The target is a phasin family protein from Desulfobacterales.

Target sequence: MENQKLIKQAVDFQRNAFNNAFQAVVLFQDQAERATKTILDQANLVPEEGKNLIGTWTENYKKGLNQYKEAVDAGFNRIEEFLGAAH

Starting binder sequence: MSKKISFKELLKEVLKLLSEADPDNFIDVIDEVFSLLESYFKSLGKDDVVEELKDIEEVLKEILESDNFNNSGLSFLVATSKAFAKSLLDALES

Co-folded model of the target and the binder:
């Protein structure tokens, strides 16, 4: 009876697909941050108000992404505990 | 040095483009955003900044065009970018 093994494999596949997609989002964010730093390094050409706004929203965006990743990981952990535990 | 548009006006236009993006046009939005940024710094004689921005845009487009990045992942990226762009626009206009 291999149905439980197939279900676990399907869940693992979905988790890996999510992780790969999230990795691409992180890589995109890394380059967006590089662009932000390139602009902000032009201190004489960029007003201080703009630097503070960009910096604050960049940090909040990164925190939101990490919190979302943690919530999804927690969800997969519970599913895998359910499937893998002695039940 | 005097310039035709202020940094605040540049930022508003960039954020407006991002706030109106969707998965179907996100690569084109990135293109337009980087074109605006490059034009601004080109007008200030900052060719080194322009070249760095061109390099960064190339990598961003490669990531967006890579492979197994499915519609759900792209929708994530677009939705989060839109949400933060709208918040920043609201702050600038308040």
């Amino acid at each position: 009876m291999e149905n439980q093994k197939l279900i676990k494999q399907a869940v693992d596949f979905q988790r890996n697909a999510f992780n790969n997609a999230f990795q691409a989002v992180v890589l995109f964010q890394d380059q967006a941050e590089r662009a932000t730093k390139t602009i902000l390094d032009q201190a004489n050409l960029v007003p201080e108000e703009g630097k503070n706004l960009i910096g604050t929203w960049t940090e909040n965006y990164k925190k939101g992404l990490n919190q979302y990743k943690e919530a999804v990981d927690a969800g997969f952990n519970r599913i895998e505990e359910f499937l893998g535990a002695a039940h | 040095m005097s310039k035709k548009i202020s940094f605040k006006e540049l930022l508003k236009e960039v954020l407006k483009l991002l706030s109106e993006a969707d998965p179907d046009n996100f690569i084109d939005v990135i293109d337009e955003v980087f074109s605006l940024l490059e034009s601004y710094f080109k007008s200030l004689g900052k060719d080194d900044v322009v070249e760095e921005l061109k390099d960064i845009e190339e990598v961003l487009k490669e990531i967006l065009e890579s492979d197994n990045f499915n519609n759900s992942g792209l929708s994530f990226l677009v939705a989060t970018s839109k949400a933060f762009a709208k918040s920043l626009l609201d702050a600038l206009e308040s």

All structures and outcomes described here are computed predictions, and none has been checked by experiment.

The first step changes the binder's phenylalanine 7 to leucine and threonine 80 to alanine. Phe7 rests on target Ile39, while Thr80 packs against target Tyr61 and hydrogen-bonds to it. The pair is predicted to be tolerated, and the starting design remains the template, the best design so far. Leu7 reaches target Ile39, Ala43 and Leu45, and Ala80 still touches Tyr61, which suggests that the hydrogen bond is dispensable.

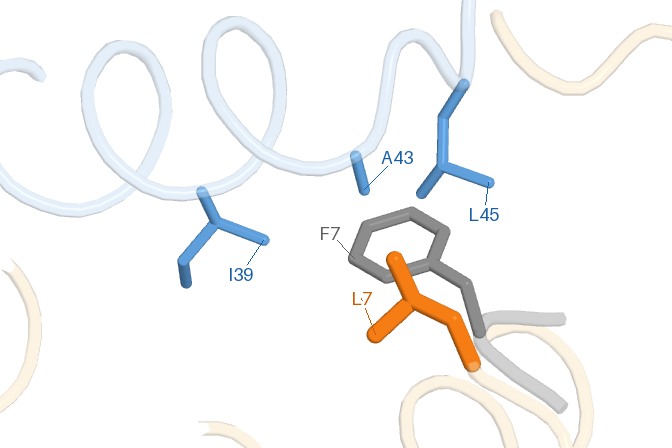
Phenylalanine 7 to leucine near target Ile39, Ala43 and Leu45, with the old binder overlaid on the new pose (old side chain gray, new orange, target residues blue). In every panel, a dashed line is a polar contact in that particular model; the description keeps to bonds found in a majority of the models.

Next, binder phenylalanine 7 goes to methionine and alanine 91 to methionine. The old residues contact target Ile39 and Leu53, respectively. Predicted affinity is about the same, so the template stays. Met7 trades Ile39 for target Ala43, and Met91 finds no partner beyond Leu53. Position 7 seems to accept nonpolar side chains of several shapes.

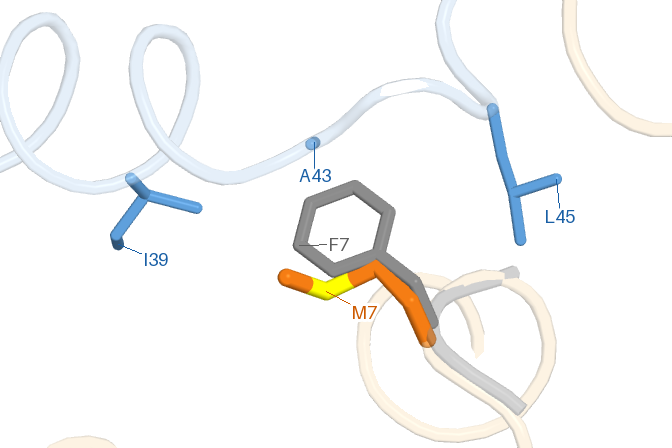
Phenylalanine 7 to methionine near target Ile39, Ala43 and Leu45, with the old binder overlaid on the new pose.

Binder Phe34 only grazes target Ala35, whereas Leu64, in the third helix, lies against target Phe28. Changing phenylalanine 34 to isoleucine and leucine 64 to glutamine is expected to reduce affinity, and neither is kept. Ile34 has no stable target contact, Gln64 hardly reaches Phe28, and binder Phe69 leaves target Ala24. A polar amide is probably poor cover for an aromatic ring, though either replacement could be responsible.

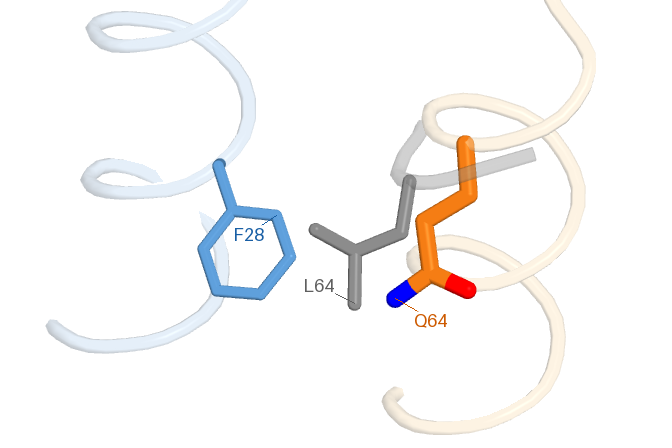
Leucine 64 to glutamine beside target Phe28.

The following step takes binder leucine 60 to methionine and leucine 77 to isoleucine. Both touch target Phe28, with Leu60 also meeting target Gln31 and Leu77 meeting target Val25. This is predicted to be advantageous, and both enter the template. Met60 keeps the old contacts and adds target Ala32, while Ile77 has the same partners as before. Methionine's longer, flexible chain may fill the space better, although its effect is not isolated. The hydrogen bond from binder Thr80 to target Tyr61 disappears.

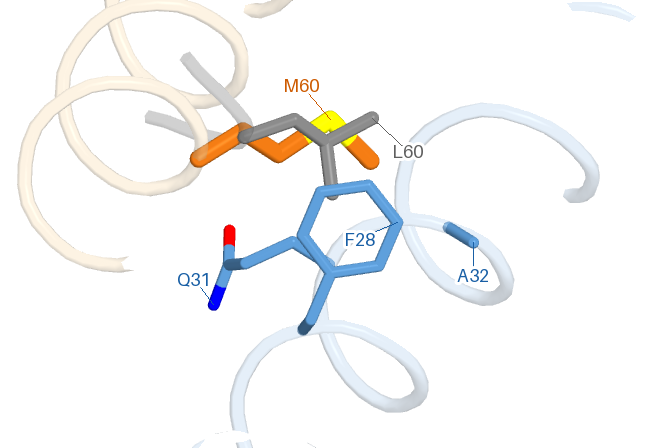
Leucine 60 to methionine among target Phe28, Gln31 and Ala32.

In the binder's third helix, glutamate 52 to lysine is paired with isoleucine 56 to threonine. Glu52 forms a salt bridge with target Arg34 and leans on target Thr38; Ile56 covers target Gln31, Arg34 and Ala35. The model predicts a damaging result, and the template is unchanged. Lys52 keeps only Thr38, and Thr56 only Gln31. Putting a positive charge near Arg34 is a plausible cause, perhaps compounded by the thinner packing.

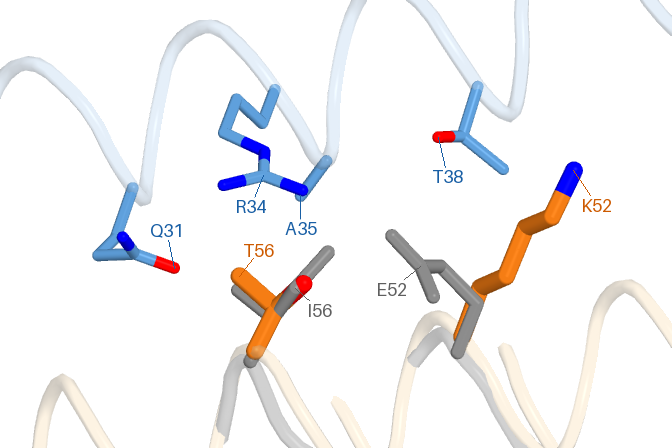
Isoleucine 56 to threonine and glutamate 52 to lysine, with target Gln31, Arg34, Ala35 and Thr38.

Binder phenylalanine 69 to leucine comes next, along with phenylalanine 76 to threonine. Phe69 sits in a loop against target Ala24, and Phe76, in the fourth helix, touches target Val25 and Leu65. Together they are expected to enhance affinity, and both are carried forward. Leu69 retains Ala24, while Thr76 merely brushes Val25. The contacts do not explain the gain, though less bulk might let the helices settle more comfortably.

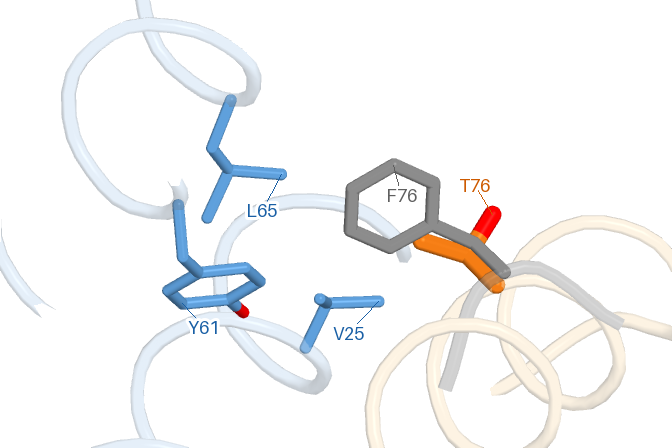
Phenylalanine 76 to threonine near target Val25, Tyr61 and Leu65.

Another step changes binder phenylalanine 34 to tyrosine and valine 59 to isoleucine. Phe34 is in marginal contact with target Ala35, and Val59 rests on target Gln31. The predicted effect is neutral, leaving the template as it is. Both new residues keep the old partners, and binder Leu53 picks up target Ile39. The added hydroxyl and methyl groups apparently find little to do.

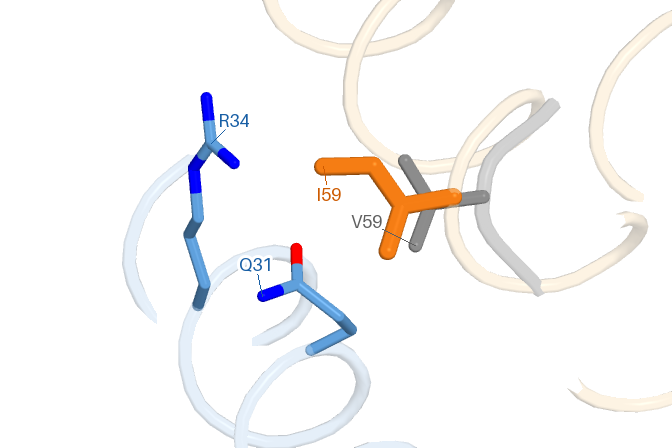
Valine 59 to isoleucine beside target Gln31 and Arg34.

Binder Val49 contacts target Gln42, and Ile77 lies across target Val25 and Phe28. With valine 49 to isoleucine and isoleucine 77 to glycine, affinity is expected to fall, and the pair is dropped. Ile49 still meets Gln42, although binder Lys46 loses its hydrogen bond to that residue. Gly77 scarcely touches Val25 and target Gln29. Glycine is the likelier culprit, since it uncovers a hydrophobic patch and tends to destabilize helices.

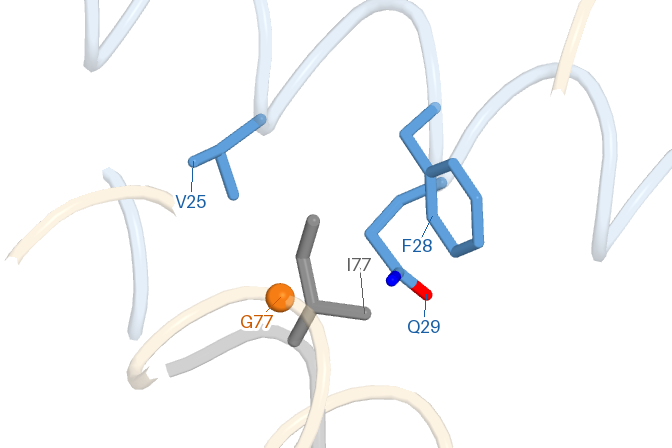
Isoleucine 77 to glycine, with target Val25, Phe28 and Gln29.

Binder leucine 64 to alanine is then combined with isoleucine 77 to serine. Both old side chains press on target Phe28, and Ile77 also covers target Val25. The combination is predicted to be damaging and is not adopted. Ala64 is almost out of reach of Phe28, while Ser77 keeps it but loses Val25. Binder Ile30 gains contact with Phe28, evidently without making up the difference. This patch seems to need substantial nonpolar side chains.

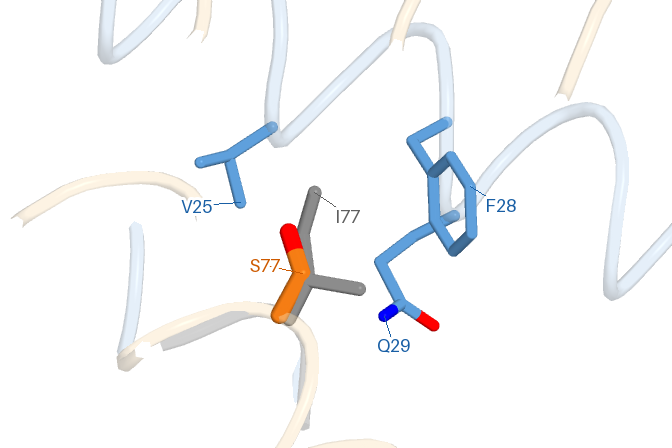
Isoleucine 77 to serine, with target Val25, Phe28 and Gln29.

The next replacements in the binder are phenylalanine 41 to asparagine and isoleucine 56 to leucine. Phe41, in the second helix, packs against target Ile39 and Gln42, and Ile56 against target Gln31, Arg34 and Ala35. They are expected to reduce affinity sharply, so the template stands. Asn41 hydrogen-bonds to Gln42 but gives up the ring's packing, and Leu56 loses Gln31. The bond from binder Lys46 to Gln42 and the salt bridge from binder Glu52 to Arg34 also vanish. Losing the aromatic bulk, the more drastic change, probably matters most.

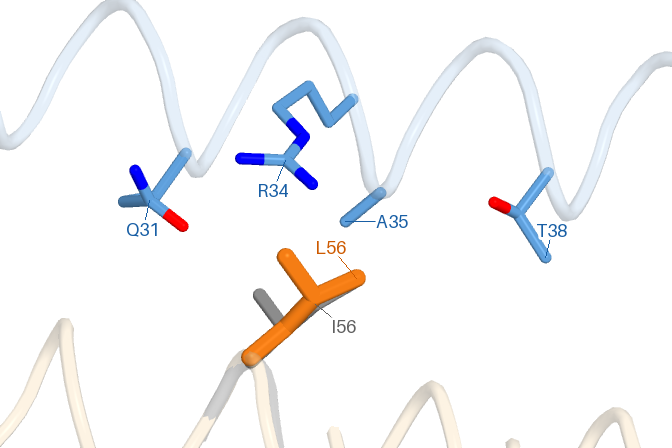
Isoleucine 56 to leucine among target Gln31, Arg34, Ala35 and Thr38.

Binder methionine 60 to leucine, a reversion, is tried with phenylalanine 84 to lysine. Met60 touches target Phe28, Gln31 and Ala32, while Phe84, in the fourth helix, touches target Ile54 and Trp57. Predicted affinity declines, and both are set aside. Leu60 no longer reaches Ala32, and Lys84 holds Trp57 but not Ile54. Each gives up nonpolar contact without gaining a polar bond, so both may contribute.

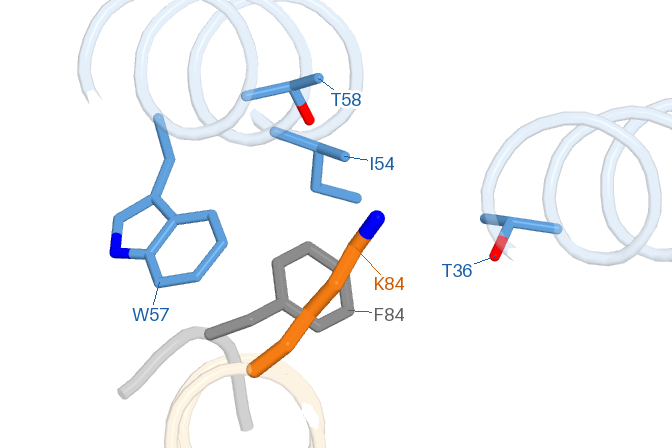
Phenylalanine 84 to lysine near target Thr36, Ile54, Trp57 and Thr58.

Now binder phenylalanine 84 goes to arginine and serine 87 to leucine. Both old residues lie against target Trp57, and Phe84 also meets target Ile54. This step is expected to enhance affinity greatly, and it becomes the template. Arg84 stays on Trp57 and hydrogen-bonds to target Gln29, while Leu87 offers the tryptophan a larger nonpolar surface. In the binder's first helix, Phe7, Lys8 and Leu11 gain target Gln42, Leu45 and Ile39, respectively. Arginine's flat, charged tip can lie against a ring while donating hydrogen bonds, which may suit this site, but leucine's share of the gain cannot be separated.

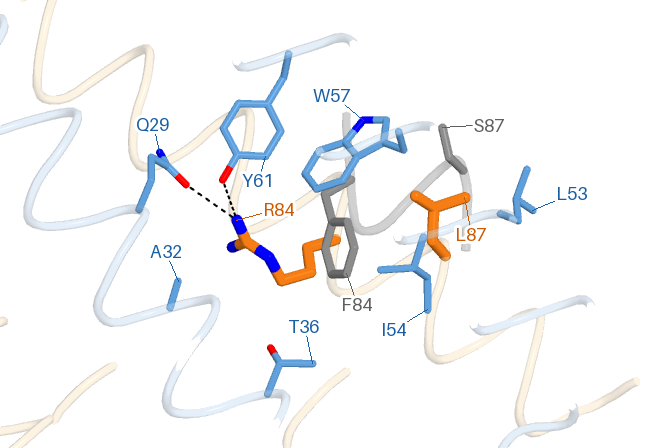
Phenylalanine 84 to arginine and serine 87 to leucine, with target Gln29, Ala32, Thr36, Leu53, Ile54, Trp57 and Tyr61.

Binder Ile56 covers target Gln31, Arg34 and Ala35, and Ile63 covers target Ala24, Leu27 and Phe28. Changing isoleucine 56 to alanine and isoleucine 63 to arginine is predicted to be tolerated, without displacing the template. Ala56 makes only faint contact, while Arg63 keeps the same partners, presumably through the nonpolar stem of its side chain. Binder Glu52 swaps its salt bridge for a hydrogen bond to target Thr38. Neither that bridge nor bulk at 56 therefore looks essential.

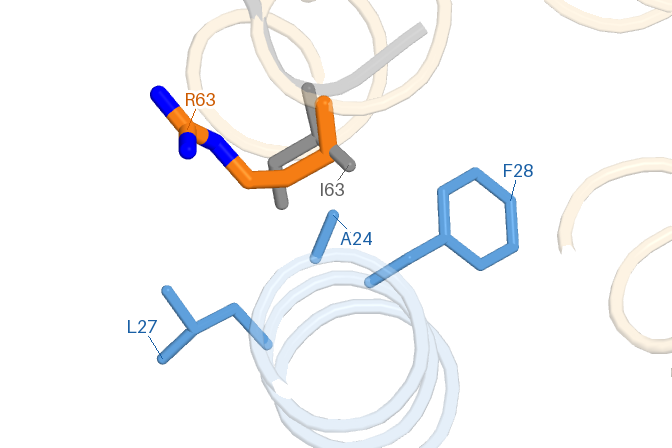
Isoleucine 63 to arginine against target Ala24, Leu27 and Phe28.

The step after that changes binder valine 49 to leucine and arginine 84 to lysine. Val49 rests on target Gln42, while Arg84 bonds to target Gln29 and lies against target Trp57. The prediction is severely damaging, and the template is retained. The model cannot place this binder reliably, so there are no new contacts to interpret. Both variants with Lys84 fare poorly, hinting that positive charge alone is not enough here, though each carries a second replacement.

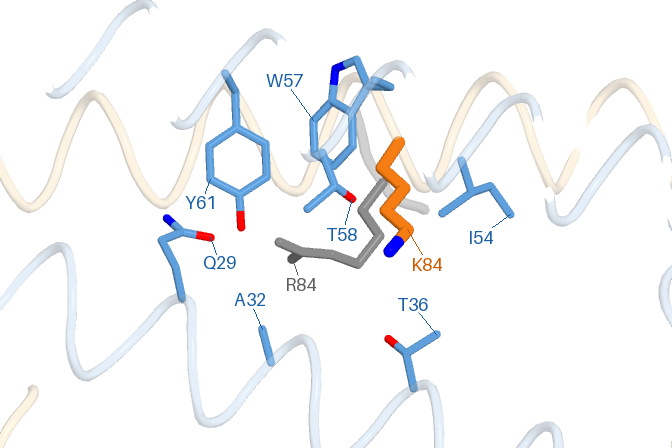
Arginine 84 to lysine, overlaid on the template's pose, with target Gln29, Ala32, Thr36, Ile54, Trp57, Thr58 and Tyr61.

Back in the binder's third helix, leucine 53 to methionine accompanies isoleucine 56 to glutamate. Leu53 touches target Ile39, and Ile56 touches target Gln31, Arg34 and Ala35. Little change in affinity is predicted, and neither is taken up. Met53 keeps Ile39, while Glu56 packs along Arg34 and Ala35 and hydrogen-bonds to target Thr38. These partly polar surroundings appear to accommodate an acid, and the earlier losses involving position 56 may owe more to the accompanying replacements.

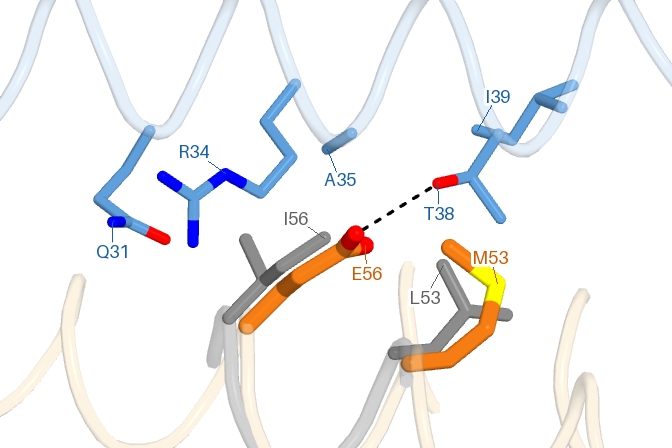
Isoleucine 56 to glutamate and leucine 53 to methionine, with target Gln31, Arg34, Ala35, Thr38 and Ile39.

Binder phenylalanine 26 to valine is tested with arginine 84 to tyrosine. Phe26 contacts target Phe28, and Arg84 engages target Gln29 and Trp57. The pair is expected to reduce affinity and is left behind. Val26 has no lasting target contact. Tyr84 keeps arginine's partners, adds a hydrogen bond to target Thr58, and touches target Ala32, Glu33 and Thr36. However, binder Phe7 loses target Gln42 and Ala43, and binder Lys8 loses target Leu45. Those losses, or the missing ring beside Phe28, may outweigh the extra contacts.

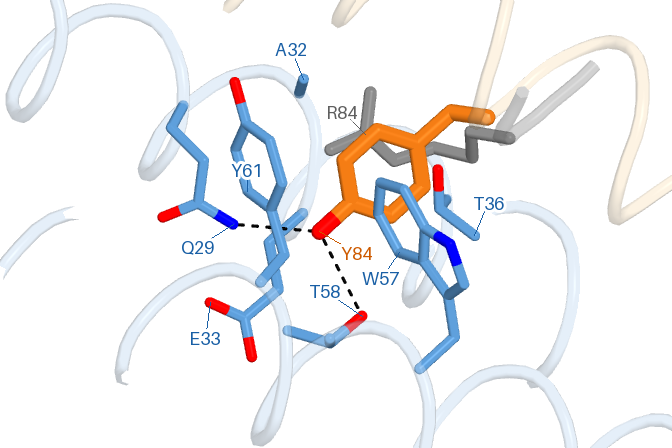
Arginine 84 to tyrosine among target Gln29, Ala32, Glu33, Thr36, Trp57, Thr58 and Tyr61.

Binder Phe7 now spans target Ile39, Gln42, Ala43 and Leu45, while Ile63 meets target Ala24, Leu27 and Phe28. Changing phenylalanine 7 to tyrosine and isoleucine 63 to phenylalanine is predicted to be neutral, and the template holds. Tyr7 hydrogen-bonds to the backbone of Ile39 and packs on the other old partners, while Phe63 matches isoleucine's contacts. Any gain may be offset elsewhere, as binder Phe41 leaves Ile39 and binder Lys46 loses its bond to Gln42.

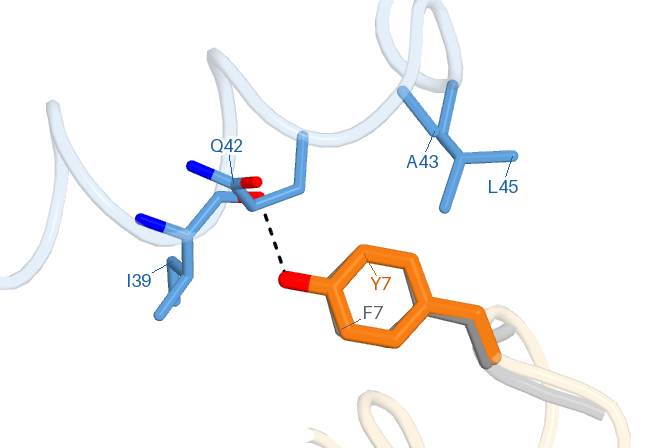
Phenylalanine 7 to tyrosine, with target Ile39, Gln42, Ala43 and Leu45.

The best design overall carries Met60, Leu69, Thr76, Ile77, Arg84 and Leu87. Its interface is modelled with confidence, and its predicted affinity is far higher than that of the starting binder.

Final binder sequence: MSKKISFKELLKEVLKLLSEADPDNFIDVIDEVFSLLESYFKSLGKDDVVEELKDIEEVMKEILESDNLNNSGLSTIVATSKARAKLLLDALES

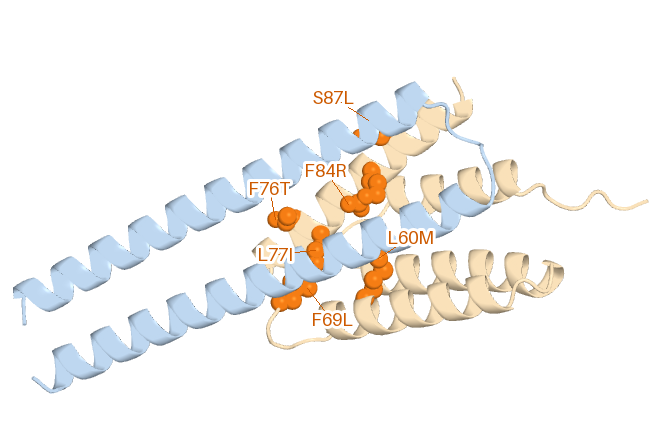
The final complex, with the target pale blue, the binder pale orange and the side chains that differ from the start as orange spheres.

The predictions favor a binder that covers three patches on this target, with the caveat that every replacement was made as part of a pair. Around target Phe28 and Val25, they favor sizeable hydrophobic side chains: binder Phe26, Met60, Leu64 and Ile77. At target Trp57, the preferred combination is Leu87 with Arg84, which also bonds to target Gln29. Around target Ile39 and Gln42, they favor keeping the ring of binder Phe41, supported by nonpolar residues at 7 and 53.

Other binder positions are more permissive. Position 56 accepts alanine or glutamate, 63 accepts arginine or phenylalanine, and 69 and 76 do well without aromatic rings. The predictions argue against small or polar residues at 64 and 77, valine at 26, asparagine at 41, lysine at 84, and a positive charge at 52 facing target Arg34. On this target, an added hydrogen bond seems to offer little if the surrounding packing is lost.